# Designing a minibinder for a CHRD domain-containing protein

The target is a CHRD domain-containing protein.

Target sequence: MNQGAEPASEASEPVVVALSAQNDSGMNGTATLTSMGGSTLVELALTGAPAGIVQPAHIHTGSCATIGGVVYPLEFPVNGVSATTLNVSLDAILAQLPLALNVHKSAEEVSVYVACGDLMR

Starting binder sequence: QRARLSPAFLRRLYKKAARLARRLSREELRRVIEEEKEEFRALVGPENEGAVRVYVGLMESFLH

The predicted pose of the binder on its target:
């Protein structure tokens, strides 16, 4: 009933981040950031992922062209799918732009990126 | 003989690394990872460098 404490656009509209292949990985998809009041649900959905391979993922400072340090660890996807609940509001995340969401090739090759997207308001 | 790291172990390691990355500077984290690498290498033996790479790589992902 009472939603006066939340901005209407934040409560009703997820932020969708396009994730584009890096290093010819063939992995593309989306990250969807959904406000859960004081928390944010981050859902990764990528196609082209190698079966059963752990692929570390994070939100970093900077952009996909210039990746900075890790700000928020995400549950690592397996088969291109993961879901993470961050104990921070979506508004607080978006106040930290520029940010990029990056997926690493594997635990064995963490310096190789396979998918990345710039977060936008 | 080849050691394999279970999915459950990998998730526990990743969560530990995430907690460390929140509390430590990049320099401190790098030093901890190097110490953990040498301890794990000694534990699993020289024939298991593949497992050592996975172990270290999950932690190092937080430096990139």
């Amino acid at each position: 009933m009472n939603q006066g404490a939340e901005p209407a656009s934040e409560a009703s509209e997820p932020v969708v981040v396009a994730l584009s292949a890096q290093n010819d990985s063939g992995m593309n998809g989306t990250a969807t950031l959904t406000s859960m009041g004081g928390s944010t649900l981050v859902e990764l959905a990528l196609t082209g992922a190698p079966a059963g391979i752990v692929q570390p993922a994070h939100i970093h400072t900077g952009s996909c062209a210039t990746i900075g340090g890790v700000v928020y660890p995400l549950e690592f996807p397996v088969n291109g799918v993961s879901a993470t609940t961050l104990n921070v509001s979506l508004d607080a995340i978006l106040a930290q732009l520029p940010l990029a969401l990056n997926v690493h090739k594997s635990a064995e090759e963490v310096s190789v990126y396979v998918a990345c997207g710039d977060l936008m308001r | 003989q080849r050691a394999r790291l279970s999915p459950a172990f990998l998730r526990r390691l990743y969560k530990k690394a995430a907690r460390l990355a929140r509390r430590l500077s990049r320099e401190e984290l790098r030093r901890v990872i190097e110490e953990e690498k040498e301890e794990f290498r000694a534990l699993v033996g020289p024939e298991n460098e593949g497992a050592v790479r996975v172990y270290v790589g999950l932690m190092e992902s937080f430096l990139h």

All structures and binding outcomes here are computed predictions, and none comes from an experiment.

## Helix 1 and the target surface around Glu75

What does K15R do to a binder lysine that only grazes the target's Glu75? Predicted binding is improved, and the mutation is kept. Arg15 forms a salt bridge with Glu75, probably helped by arginine's longer reach, and binder Arg11 gains a hydrogen bond to the backbone of target Phe76.

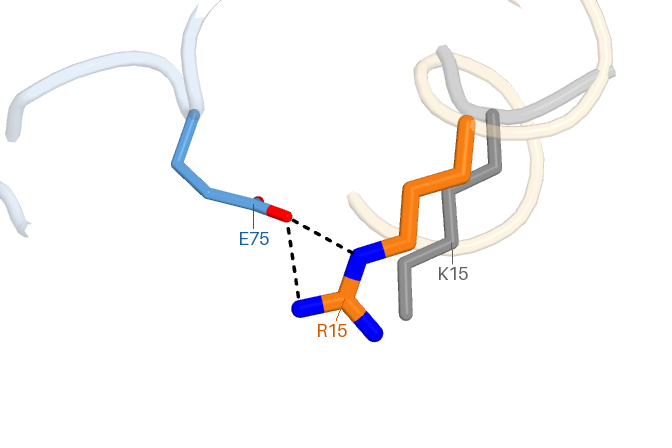
K15R beside target Glu75, with the old side chain in gray, the new one in orange and the target in blue. In every panel, a dashed line is a polar contact in that particular model; the description keeps to bonds found in a majority of the models.

How do R11S, Y14I and E60I fare together? Binder Arg11 pairs with target Glu75 and contacts Phe76, while binder Glu60 brushes target Val110. Binder Tyr14 lies against the target's Pro56, Glu75 and Phe76 and hydrogen-bonds to the backbone of Ala57 and Leu74. This design scores far below the best design so far, and no reliable binding arrangement emerges. Losing the arginine's charge and the tyrosine's ring and hydroxyl is a plausible cause, though the effects cannot be separated.

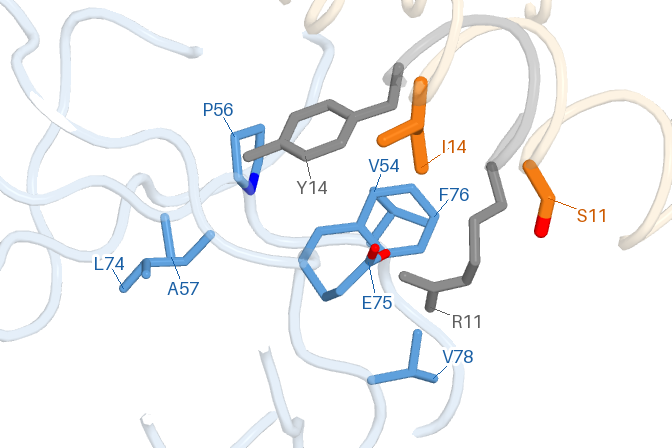
Y14I and R11S overlaid on the earlier pose, near target Pro56, Glu75 and Phe76.

What if Y14H is combined with A18L and F62R? Besides the tyrosine, this replaces binder Ala18, which touches target Pro73, and binder Phe62, which covers target His58 and Pro73. Predicted affinity falls sharply. The binder cannot be placed with confidence, and any of the changes could be responsible, since each alters an existing contact.

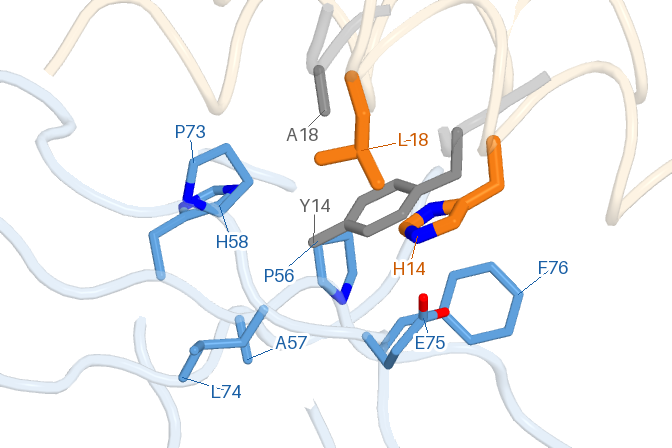
Y14H and A18L overlaid on the earlier pose, near target Pro56, Pro73 and Phe76.

## Around the target's His58 and Pro73

What happens with S61Q, where the binder's serine hydrogen-bonds to target His58 and nestles against Pro56 and Val110? The calculation strongly disfavors it and finds no convincing complex. Glutamine can also form hydrogen bonds, but it is probably too long for the space serine occupies.

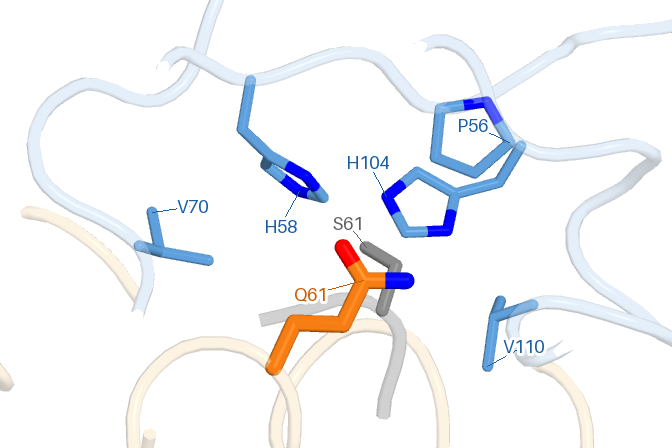
S61Q among target Pro56, His58, His104 and Val110.

How does A18L behave alone, replacing the binder methyl group that meets target Pro73? The design is expected to be a much weaker binder, and its placement is uncertain. Helix 1 likely approaches the proline too closely to admit leucine. This mutation could by itself account for the outcome of the earlier combination containing it.

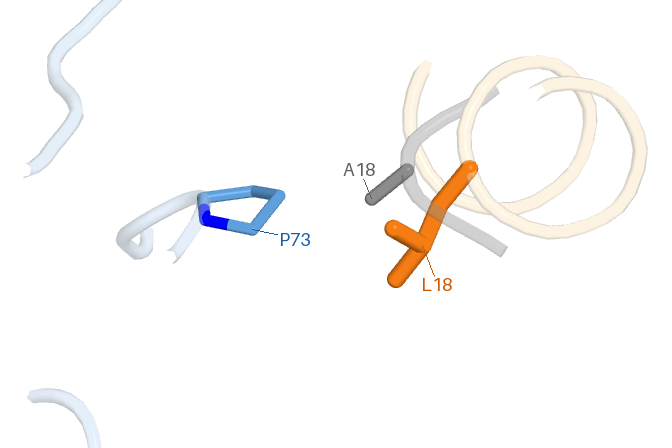
A18L next to target Pro73.

What does F62I do where the binder's aromatic ring rests on target His58 and Pro73? Predicted binding is greatly reduced, with no dependable pose. Isoleucine is hydrophobic too, so the site seems to need phenylalanine's reach or its flat face, a shape well suited to histidine and proline rings.

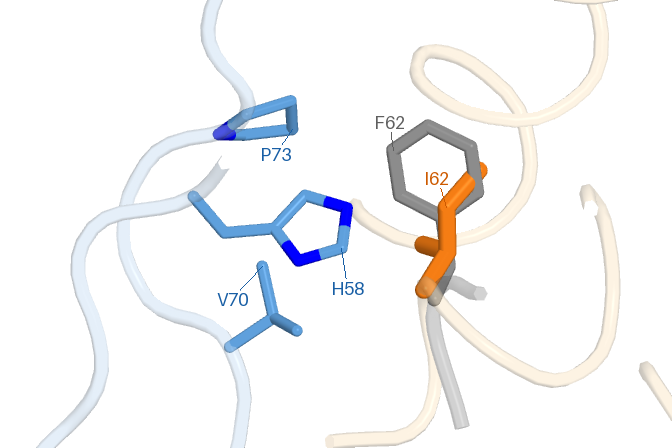
F62I overlaid on the earlier pose, with target His58, Val70 and Pro73.

## The edges of the interface

What comes of H64L at the binder's C-terminus, where histidine lies against target Val110 and Ser111? Predicted affinity rises, and this becomes the best design so far. Leu64 keeps both contacts and restores a backbone hydrogen bond to target Tyr113 seen in the starting design, although binder Ser61 loses its contact with target Val110. A nonpolar leucine may simply be a better neighbor for that valine.

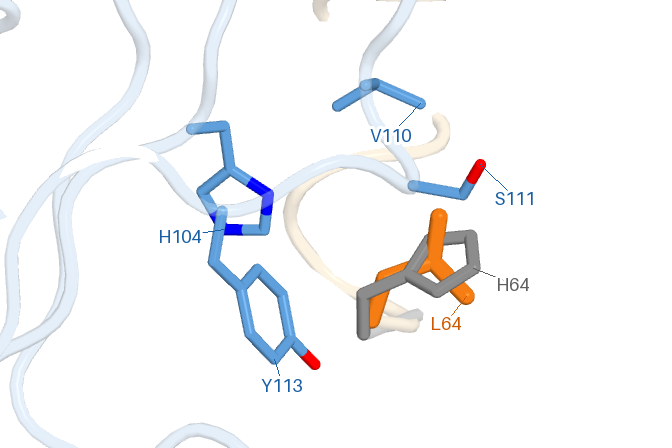
H64L with target His104, Val110, Ser111 and Tyr113.

How do P7I and L10Q affect the start of helix 1? Binder Pro7 has no lasting target contact, and Leu10 only skims the target's Val54 and Phe76. The pair is favored by the calculation, and both are carried forward. Ile7 now reaches target Val78, while Gln10 settles against target Val54 and Phe76. Wider coverage of this hydrophobic patch probably helps, but neither mutation can be credited alone.

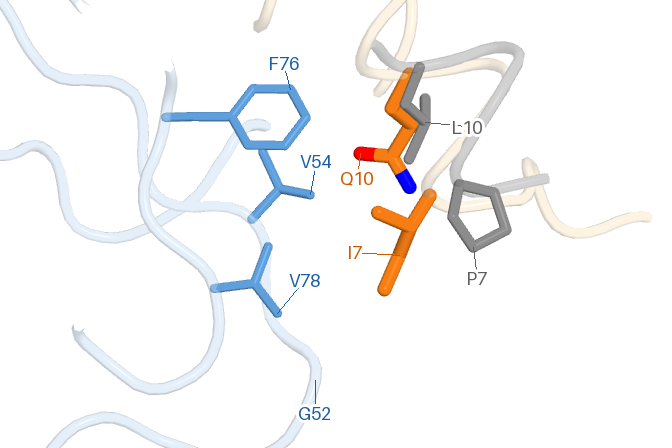
P7I and L10Q near target Val54, Phe76 and Val78.

## Helix 3 and the target loop around Glu108

What follows from R53K with E60V, given that binder Arg53 leans on target Glu108 and binder Glu60 hardly reaches target Val110? Predicted binding is much reduced. Val60 makes fuller contact with Val110, but Lys53 only grazes target Ala107 and Glu108. Binder Tyr14 also loses its contact with target Pro56, its hydrogen bond to the Ala57 backbone and another it had acquired to His58. These distant losses suggest that the pair shifts how the binder sits.

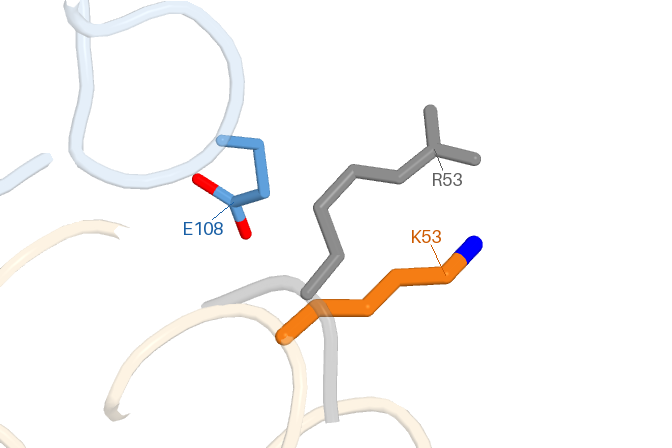
R53K beside target Glu108.

What is the effect of L58Q, at a binder leucine that rests against target Ala107? The design scores far below the best design so far. Gln58 still touches Ala107, so the contacts do not explain the drop. One possibility is the cost of burying a polar amide without a hydrogen-bonding partner.

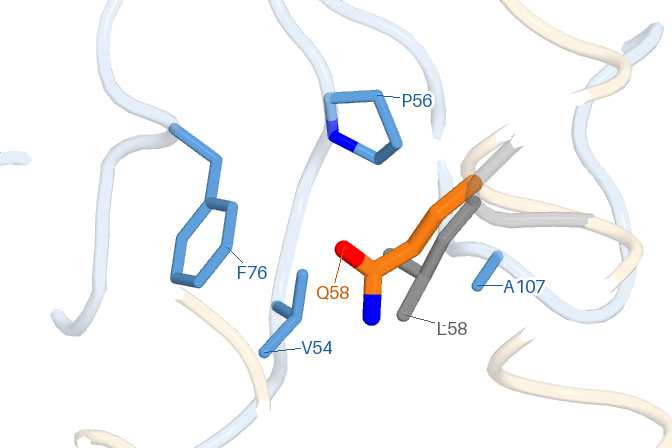
L58Q among target Val54, Pro56, Phe76 and Ala107.

How does L64Y compare with the binder leucine that contacts target Val110 and Ser111 and bonds through its backbone to Tyr113? Predicted affinity falls steeply. Tyr64 preserves those interactions, but binder Gln10 loses target Phe76, and binder Tyr14 loses target Pro56 and its hydrogen bond to His58. The larger ring may nudge the binder enough to loosen helix 1.

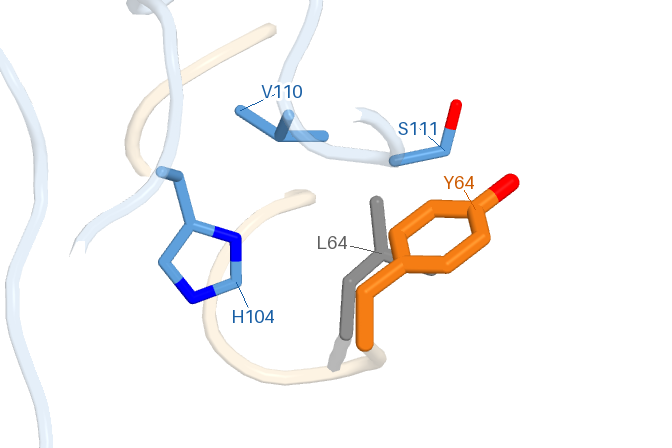
L64Y with target His104, Val110 and Ser111.

What about Y14F, G57Y and S61N together? Binder Tyr14 and Ser61 both touch target Pro56 and hydrogen-bond to His58, while binder Gly57 lightly meets target Ala107 and Val110. The combination is heavily disfavored, and the calculation yields no trustworthy complex. Missing hydroxyl groups, added bulk on helix 3, or both could be the cause.

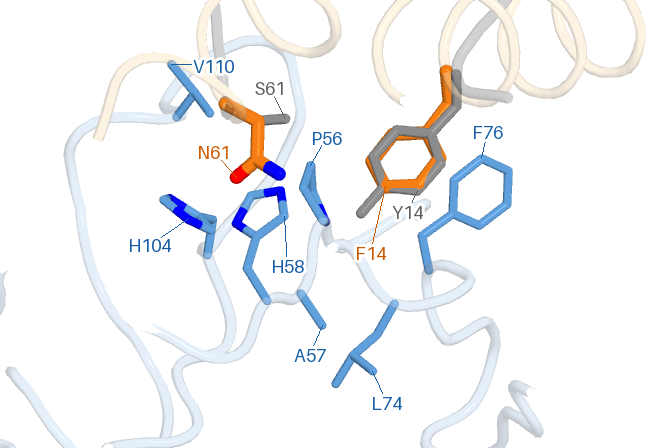
Y14F and S61N overlaid on the earlier pose, near target Pro56, Ala57, His58 and Leu74.

What do A3V, E35R and E60L change? Binder Ala3 and Glu35 have no steady partner on the target, and Glu60 just brushes target Val110. The design scores above the best design so far, and all three mutations are kept. The new side chains touch the target no more than the old ones did, but binder Arg53 gains a salt bridge with target Glu108. Removing negative charge may suit a surface bearing Glu75 and Glu108, though the individual contributions are unknown.

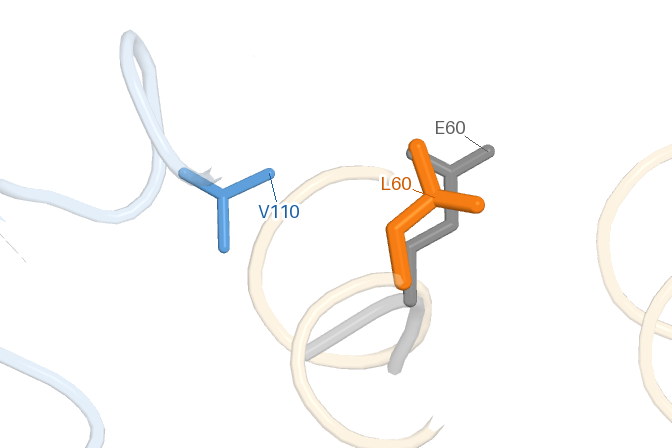
E60L beside target Val110.

## Across the face of helices 1 and 3

How does the binder respond to Q10H, R15L and F62Y? Its Gln10 lies on target Val54 and Phe76, its Arg15 pairs with target Glu75, and its Phe62 covers target His58 and Pro73. A much weaker binder is expected, with no well-defined pose. Leucine cannot keep the salt bridge, and the tyrosine hydroxyl may crowd its site, but no single change is isolated.

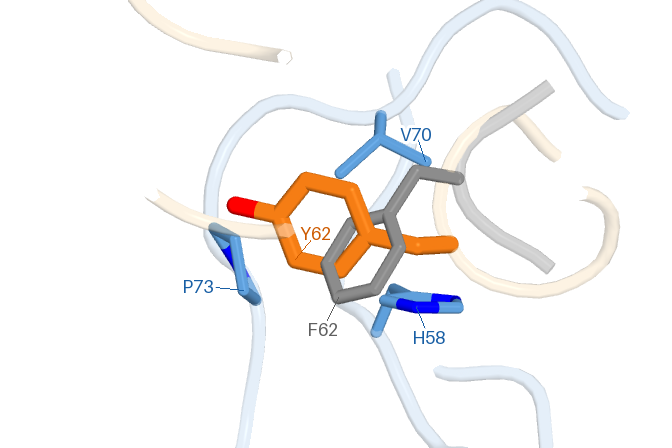
F62Y overlaid on the earlier pose, with target His58, Val70 and Pro73.

Where do Y14L, G50Y and L64F lead? Binder Tyr14 hydrogen-bonds to target Ala57, His58 and Leu74, binder Gly50 skims target Glu108, and binder Leu64 meets target Val110 and Ser111. Predicted binding is greatly reduced, and the model cannot place the binder reliably. Leucine's side chain cannot supply the tyrosine's hydrogen bonds, and the new rings elsewhere may add crowding.

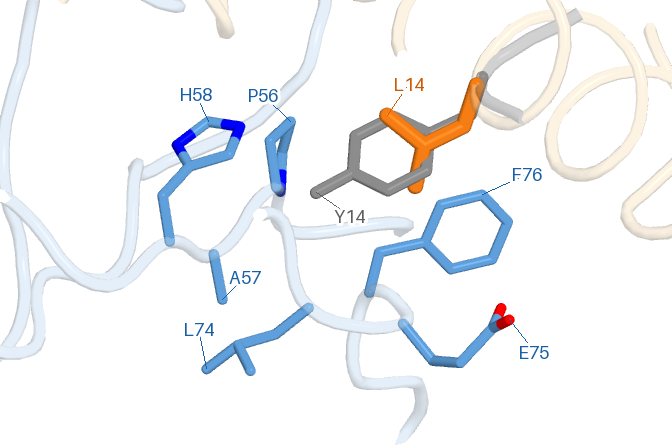
Y14L overlaid on the earlier pose, among target Pro56, Ala57, His58, Leu74 and Phe76.

What results from G57S with F62V, changing the binder glycine near target Ala107 and Val110 and the ring on target His58 and Pro73? The calculation strongly disfavors the pair and leaves the binding arrangement uncertain. The earlier F62I result suggests that losing the ring is enough, so this says little about the serine.

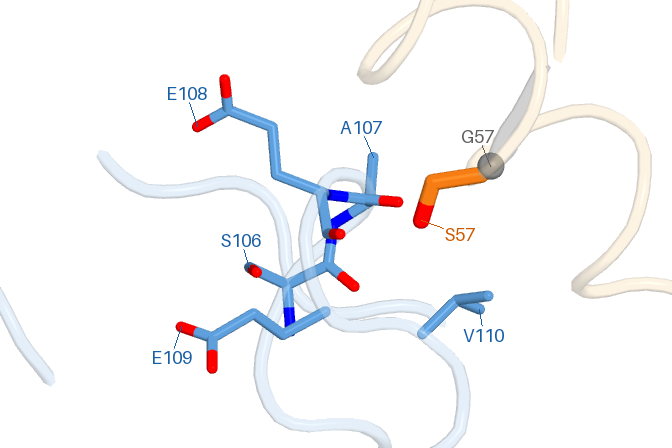
G57S overlaid on the earlier pose, beside the target loop from Ser106 to Val110.

How do R11K and Y14F fare? Binder Arg11 pairs with target Glu75 and touches Phe76, while binder Tyr14 combines ring contacts with hydrogen bonds to target Ala57, His58 and Leu74. Predicted affinity falls a long way. Lys11 scarcely reaches Glu75, and Phe14 lies along target Pro73 to Phe76 without the hydrogen bonds. Binder Leu58 gains a contact with target Phe76 as binder Gln10 loses one, and the salt bridge from binder Arg53 disappears. Arginine's reach and tyrosine's hydroxyl may both help set the binder's position.

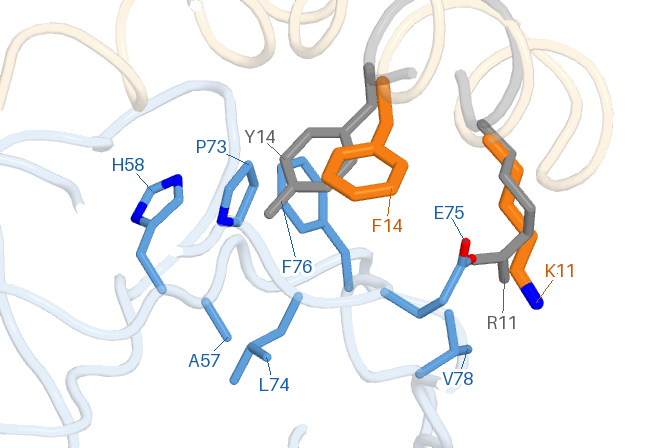
R11K and Y14F near target Ala57, His58, Glu75 and Phe76.

What happens with V54D, G57K and S61V? The binder's Val54 rests on target Ala107 and Glu108, its Gly57 grazes the same loop, and its Ser61 touches target Pro56 and bonds to His58. The design scores far below the best design so far, and no credible complex is found. Repulsion between Asp54 and target Glu108, crowding by lysine and loss of the serine hydroxyl are all possible reasons.

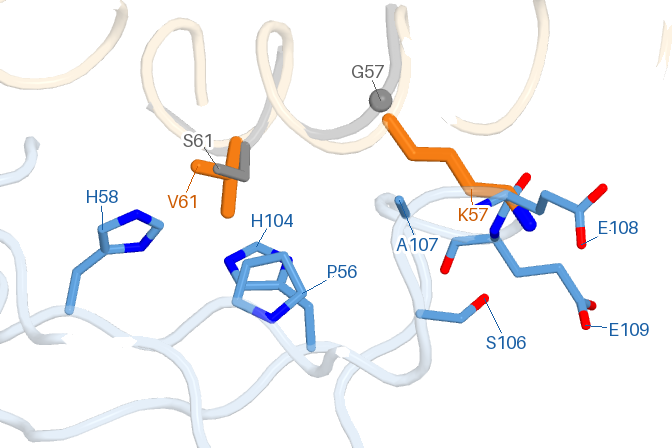
G57K and S61V overlaid on the earlier pose, near target Pro56, His58, Ala107 and Glu108.

## The interface as a whole

The best design overall carries A3V, P7I, L10Q, K15R, E35R, E60L and H64L. Its predicted binding is greatly improved over the start, and its interface is modelled with confidence.

Final binder sequence: QRVRLSIAFQRRLYRKAARLARRLSREELRRVIEREKEEFRALVGPENEGAVRVYVGLMLSFLL

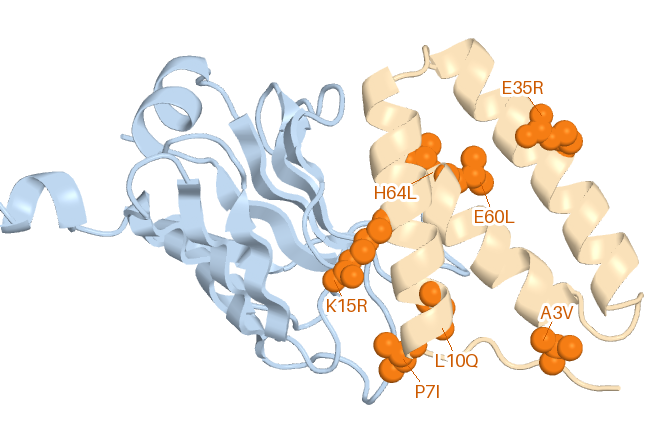
The final complex, with the target in pale blue, the binder in pale orange and side chains that differ from the start as orange spheres.

The predictions favor a closely fitted center. On the binder, that means tyrosine at 14 to contact target Pro56 and Phe76 while hydrogen-bonding to the nearby backbone, and phenylalanine at 62 over target His58 and Pro73. It also means a small alanine at 18, a small hydrogen-bonding serine at 61 and a nonpolar leucine at 58. Single mutations support the choices at 18, 58, 61 and 62, while the case for Tyr14 rests on its contacts and on combined changes.

Around that center, the predictions favor binder arginines at 11 and 15 for target Glu75 and at 53 for target Glu108, perhaps aided by fewer acidic residues on the binder. Aliphatic side chains at binder positions 7, 54 and 64 and glutamine at 10 complete the surface. The changes to avoid, by these calculations, are extra bulk at 18 or 61, a polar residue at 58, loss of the ring at 62, a large aromatic at 64 and, probably, any replacement of Tyr14.